# Antibody Fv substitutions against a PIN family toxin

The binder covers a largely helical surface of a Cyclobacteriaceae PIN family toxin, part of a toxin-antitoxin system. Leucines and isoleucines form a hydrophobic patch there, bordered by charged side chains and exposed backbone. The structures and effects described here all come from computational prediction, not from measurement.

Target: MKNRAFIDTNIFLDLILDRGDFGSRVQKFLESSANRQVKLFTSVSCIQTIIYVLQKSNISPKVIRETIAKINLLVHLTQTNSEDIERAIQSEFKDLEDAILYQTAISNQCAYFITRNIKDFPKNFDKISVLLPEKF

Starting Fv: VH: QVQLVQSGAEVKKPGASVKVSCKASGYTFTYYAMNWVRQAPRQGLEWMGMISLGSGNARYAQKFKDRVTMTRDTSTSTVYMELSSLRSEDTAVYYCARPPTLFFYESLEYWGQGTLVTVSS VL: DIVMTQTPLSLSVTPGQPASISCRSSESLLTSKGANLLYWYLHKPGQPPQLLIYLVSNRASGVPDRFSGSGSGTDFTLKISRVEAEDVGVYYCMQALYSPFTFGGGTKVEIK

Folding the sequences together gives this model.
Amino acid sequence: MKNRAFIDTNIFLDLILDRGDFGSRVQKFLESSANRQVKLFTSVSCIQTIIYVLQKSNISPKVIRETIAKINLLVHLTQTNSEDIERAIQSEFKDLEDAILYQTAISNQCAYFITRNIKDFPKNFDKISVLLPEKF
Amino acid sequence: QVQLVQSGAEVKKPGASVKVSCKASGYTFTYYAMNWVRQAPRQGLEWMGMISLGSGNARYAQKFKDRVTMTRDTSTSTVYMELSSLRSEDTAVYYCARPPTLFFYESLEYWGQGTLVTVSS
Amino acid sequence: DIVMTQTPLSLSVTPGQPASISCRSSESLLTSKGANLLYWYLHKPGQPPQLLIYLVSNRASGVPDRFSGSGSGTDFTLKISRVEAEDVGVYYCMQALYSPFTFGGGTKVEIK
């Protein structure tokens, strides 16, 4: 629980596609999490979204497979259950996909949720800290 | 079929700069990072930094950050490494190297042939 | 910076005999999922470095099965079960978990 961090889809895309200068910020987050022995998590649905984005960028199936294999070496993959979806539907989130990921992180006892879109998340931080990668 | 072909050997005086090129072929240039690694005589391999070829963002090892600049030209699929304020200890073979995946921070699978830079007075 | 320490600095091996190279990292190379970002390279005279082993124990394409890697955390080993003339060169371990990536000091392997 206390050393578990959930990683939003866009964080991996920042690293893979180096959007803006965000790639180096994500790399430093990965280094810090390894040094601090933080368990990293993301959902299978995040992986599916990454694959879709890479396919739309005309990246070959071989390279996509190798890139996803690397992500799987770095993070634990989780699934979202129906209770996560029910809680997300009832939440105050503006973006339902973010709500689902947030509830998935809670169900996996994550203490941190790592995302670029902090302002779109609820103000309740007593159960999970929502952080930019560079603030970790 | 991935090929990395580097520019030829150079001889420089202390205080000068050198710019080594690395021309890539056999893959989509902008999808990958390019790394630079050097080896001085009787010394081991030393990572200098890397550049994302899509964004042009470069990241340097602390030892070199004040003297090294990495750039690329997407129209020619060429990466450049420029090292300034050269010293005799910068005499080395300089390699460009590409990772196997889209991850910027990854192992180095494909290597250029190397470029000898000799710094002598 | 992560210090990678290799031993021995050199080996002189009779052809057909085994060789063993040790690599020690100043910090654990484990990811949160238990993978170790540790790699082995061979630098033969007159050639660029070549990747031999990735992620501790996986042979790169075209690498003979006489090469094997093992270890975890901070301690890693490369073994050559039977050294051949083509194996002459300098062997390097490298970590790719922490920027800057750092190499070991190298182990020179020669044939007696």

Heavy- and light-chain residues carry the prefixes H: and L:, and target residues have none. Numbering runs sequentially along each chain. At the start, CDR-H3 lies over the hydrophobic patch, CDR-H2 meets D18, and CDR-L1 follows the segment from N72 to H76. Each mutant is made from, and compared with, the best design so far.

## H:P100H

H:P100 in CDR-H3 only grazes E66. With histidine, predicted affinity is essentially unchanged, and the starting design stays. The imidazole makes the same marginal contact.

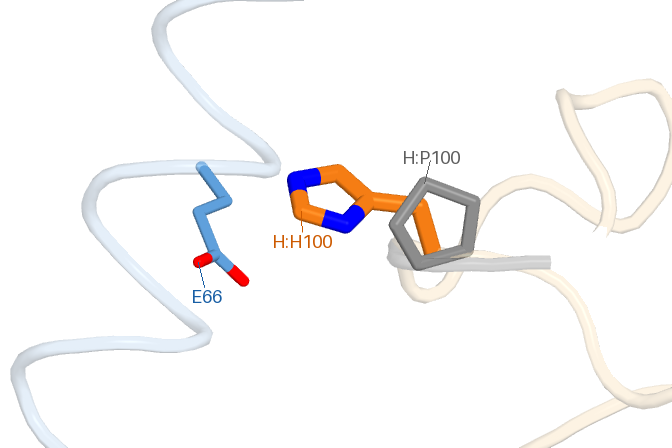
H:P100H beside E66, with the old side chain in gray, the new one in orange and the target in blue. These views use one predicted model apiece and draw its polar contacts as dashes; the text follows the consensus of the predictions, so the two can differ.

## H:Y31D

H:Y31 in CDR-H1 rests against I59 and hydrogen-bonds to the backbone of S57. Aspartate is predicted to stabilize the complex and is carried forward. It keeps the I59 contact and bonds to both the backbone and side chain of S60. A short carboxylate probably suits the donors on this loop better than a long phenol does.

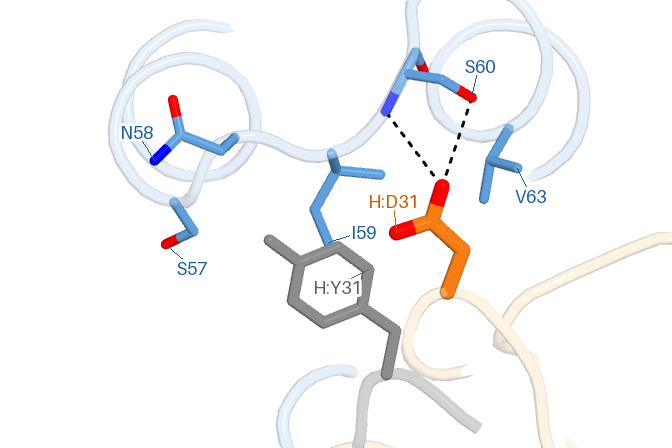
H:Y31D with S57, I59, S60 and V63.

## H:S52N

In the best design so far, H:S52 in CDR-H2 makes only glancing contact with D18. Predicted affinity rises sharply with asparagine, which is retained. The amide lies against D18 and hydrogen-bonds to the backbone of I16. Its extra reach likely anchors the loop beside the hydrophobic patch, outweighing some lost CDR-H3 packing.

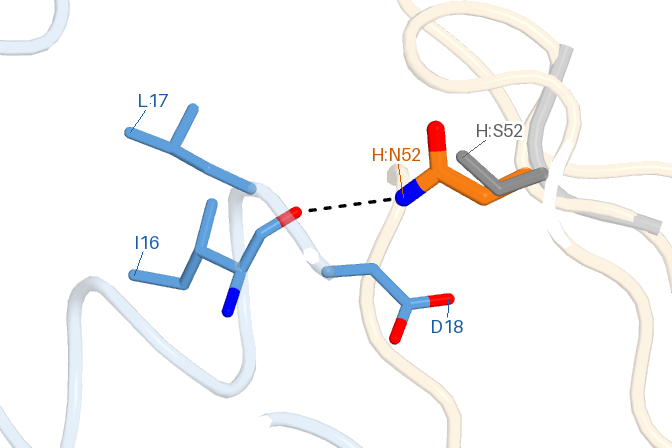
H:S52N with I16, L17 and D18.

## H:G54Y and L:K33R

H:G54 in CDR-H2 has no lasting target contact, while L:K33 in CDR-L1 bonds to the backbone and side chain of N72 and touches H76. The predicted effect of the pair is positive, and both are kept.

H:Y54 covers L17, S57 and I59. L:R33 retains the backbone bond to N72 and lies along L73, V75 and H76, while H:Y105 gains a hydrogen bond to E31. Burying more surface may explain the gain, but neither substitution can be credited separately.

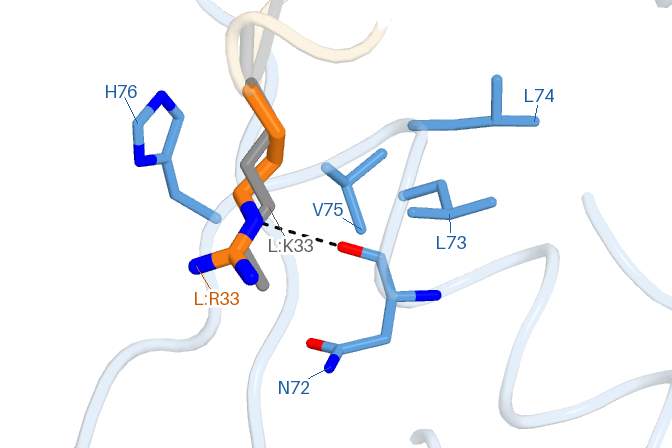
L:K33R with the target segment from N72 to H76.

## H:F103L

H:F103 in CDR-H3 sits among L15, I16, K70, I71 and L74. Leucine leaves predicted affinity about level and is not adopted. It no longer reaches I71 or L74, but H:Y105 picks up packing against K70 and L74, which may compensate.

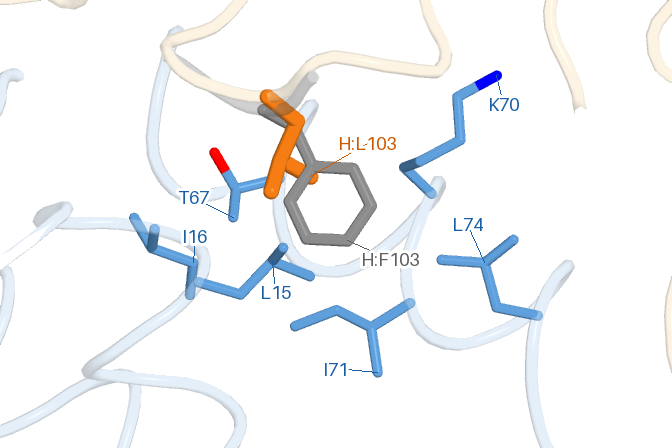
H:F103L with L15, I16, T67, K70, I71 and L74.

## L:F101K

L:F101 in CDR-L3 does not consistently touch the target. The predicted effect of lysine is neutral, so phenylalanine stays. Lysine finds no partner either, and the heavy-chain contacts gained and lost elsewhere appear to balance.

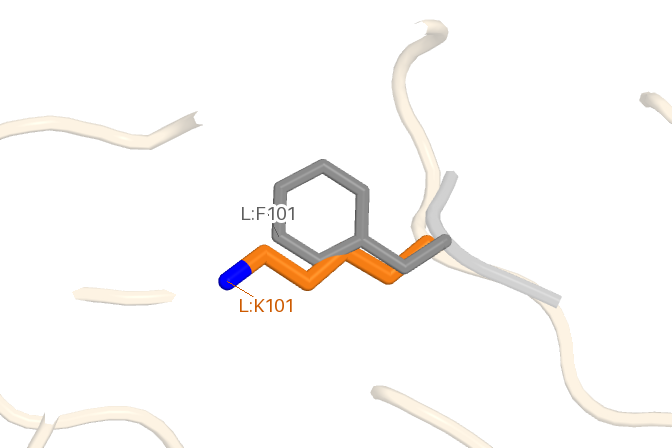
L:F101K, with no target residue close enough to draw.

## H:P99S

H:P99 in CDR-H3 also lacks a regular target partner. Predicted affinity holds steady with serine, which is not kept. The contacts are unchanged, suggesting that the loop holds its shape without this proline's rigidity.

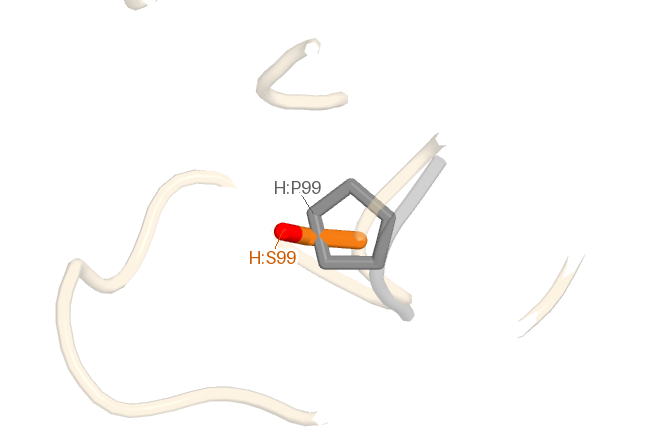
H:P99S, with no target residue within drawing range.

## L:N36S

L:N36 belongs to CDR-L1 but does not engage the target. Serine makes no appreciable difference to predicted affinity, and asparagine remains. The shorter side chain likewise stays out of contact.

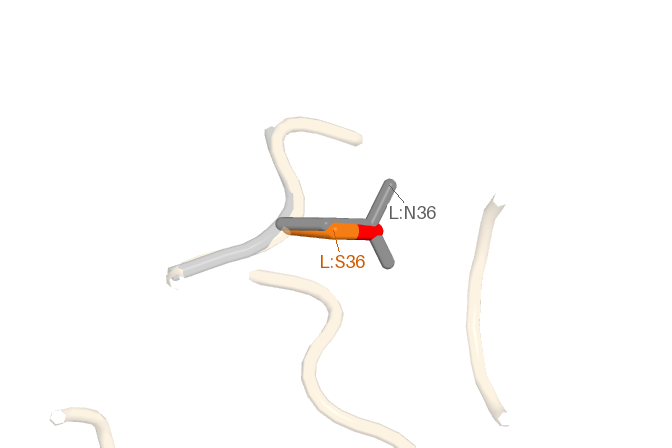
L:N36S, with no target residue near enough to show.

## H:L102V and H:F103A

H:L102 touches I16, and its neighbor H:F103 spans the hydrophobic patch. Shortening both is predicted to destabilize the complex, and the mutant is set aside.

Valine scarcely reaches I16, and alanine touches only that residue. H:F104 takes up contacts with L15, K70 and I71 but leaves Q27. The patch is probably less well filled, although the cost cannot be assigned to either substitution alone.

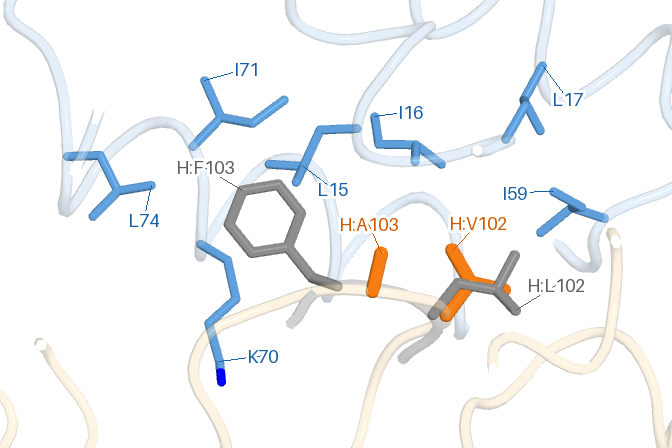
H:L102V and H:F103A with L15, I16, L17, I59, K70, I71 and L74.

## H:R59H

H:R59 in CDR-H2 forms a salt bridge with D18 and a hydrogen bond with Q27. Predicted affinity is much the same with histidine, so arginine stays. The imidazole touches and hydrogen-bonds to D18 and S24, which seems to make up for the salt bridge.

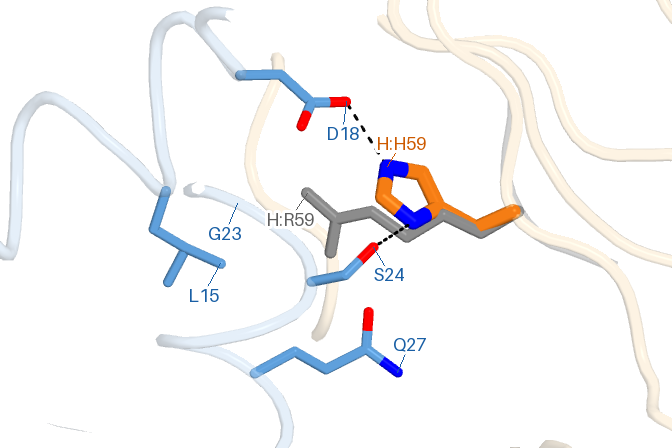
H:R59H with D18, S24 and Q27.

## L:Y98F

L:Y98 in CDR-L3 lies against E31 and A34 and bonds to the backbone of N35. Removing its hydroxyl has a neutral predicted effect, and the substitution is not retained. Phenylalanine still contacts these residues, so the ring probably matters more than the hydrogen bond.

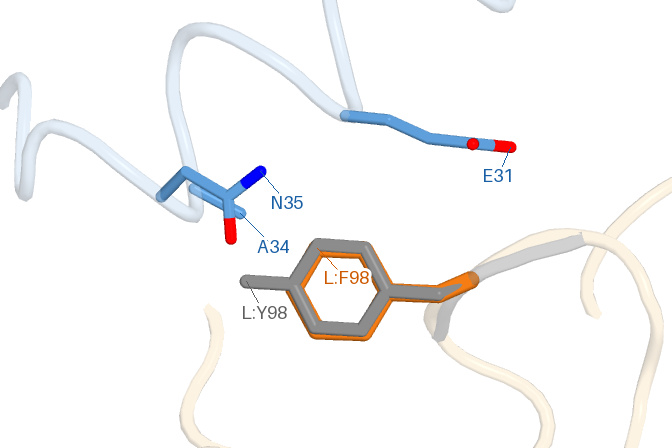
L:Y98F with E31, A34 and N35.

## H:Y54F

H:Y54 rests on L17, S57 and I59. Predicted affinity hardly moves with phenylalanine, and tyrosine stays. The new ring covers the same residues, suggesting that this hydroxyl is also dispensable.

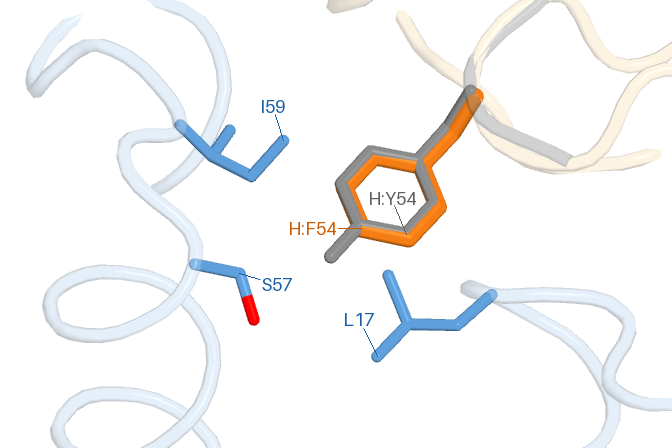
H:Y54F with L17, S57 and I59.

## H:F103V and L:S32M

H:F103 occupies the hydrophobic patch, while L:S32 in CDR-L1 hydrogen-bonds to H76 and the backbone of L40. Predicted affinity falls steeply for this pair, and neither is kept.

Valine reaches only L15 and I16. Methionine lies against S33, A34, L40 and L74 but makes none of the serine's hydrogen bonds, and H:Y105 loses E31. An underfilled patch and a lost polar anchor are both plausible causes, and this mutant does not separate them.

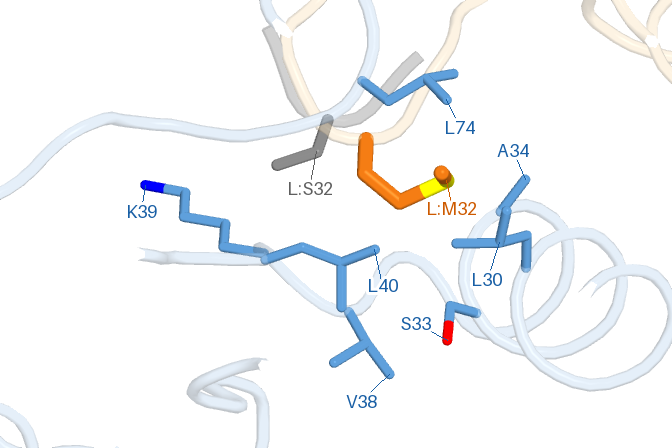
L:S32M with S33, A34, L40 and L74.

## L:R33F

L:R33 bonds to the backbone of N72 and runs along L73, V75 and H76. Phenylalanine is predicted to destabilize the complex strongly, so arginine remains.

The ring contacts L40 and L74 instead. L:T31 also loses its packing against L74, and H:Y105 its hold on E31. The site appears to need a long, flexible donor, as both lysine and arginine can bond to the N72 backbone and a phenyl ring cannot.

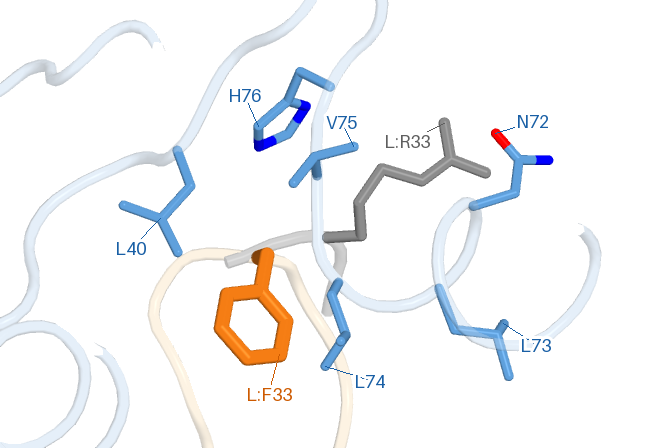
L:R33F with L40 and the segment from N72 to H76.

## H:R59E and L:Y39L

H:R59 pairs with D18 and Q27, and L:Y39 in CDR-L1 hydrogen-bonds to K70. With both replaced, predicted affinity is lower, and the mutant is dropped.

Neither new side chain holds a target contact, and H:F103 loses I71 and L74. Glutamate is probably repelled by D18, and leucine has no hydroxyl to offer K70. Their separate contributions are unresolved.

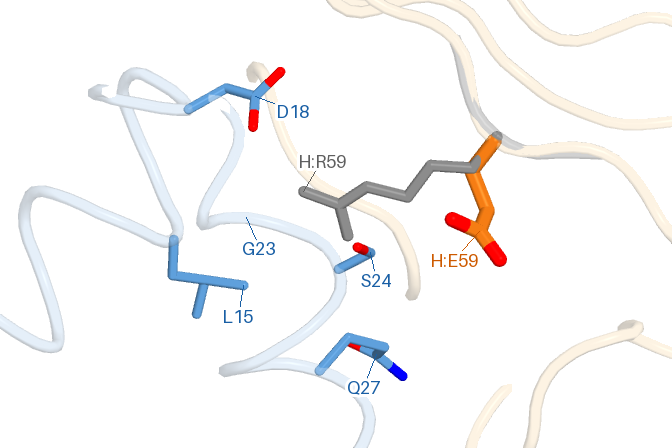
H:R59E with D18, S24 and Q27.

## The design with H:Y31D, H:S52N, H:G54Y and L:K33R

The best design overall carries these four substitutions. Its predicted affinity is much higher than that of the starting Fv, and its interface is modelled with confidence.

Final Fv: VH: QVQLVQSGAEVKKPGASVKVSCKASGYTFTDYAMNWVRQAPRQGLEWMGMINLYSGNARYAQKFKDRVTMTRDTSTSTVYMELSSLRSEDTAVYYCARPPTLFFYESLEYWGQGTLVTVSS VL: DIVMTQTPLSLSVTPGQPASISCRSSESLLTSRGANLLYWYLHKPGQPPQLLIYLVSNRASGVPDRFSGSGSGTDFTLKISRVEAEDVGVYYCMQALYSPFTFGGGTKVEIK

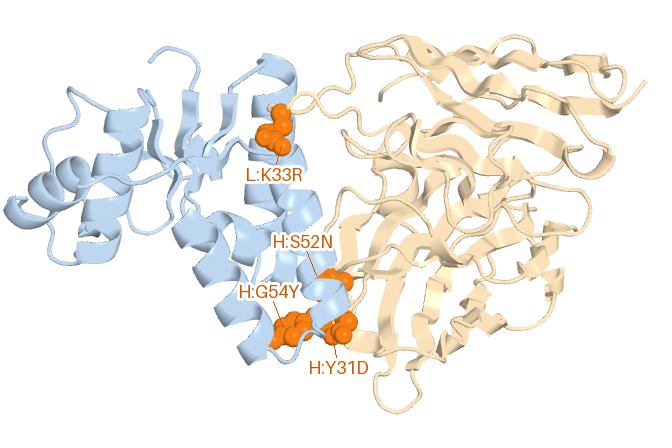
The whole final complex, with the target in pale blue, the binder in pale orange and the side chains that differ from the start as orange spheres.

## What this target wants from a binder

The predictions favor a hydrophobic center surrounded by hydrogen bonds to the target's backbone. The clearest gains come from asparagine at H:52, reaching the I16 backbone, and aspartate at H:31, engaging S60. At L:33 they favor a long donor such as arginine for the N72 backbone. That arginine improves the design in combination with a ring at H:54 over L17 and I59, where tyrosine and phenylalanine serve about equally.

In the center, H:103 suits a sizeable hydrophobic side chain, either phenylalanine or leucine. H:59 suits a partner for D18, either arginine or histidine. The substitutions tried at H:99, H:100, L:36 and L:101, which have little or no target contact, offer no predicted benefit.

The predictions argue most directly against phenylalanine at L:33. On the less specific evidence of paired substitutions, they also disfavor small side chains at H:102 and H:103, an acid at H:59, and nonpolar replacements for the hydrogen-bonding L:S32 and L:Y39.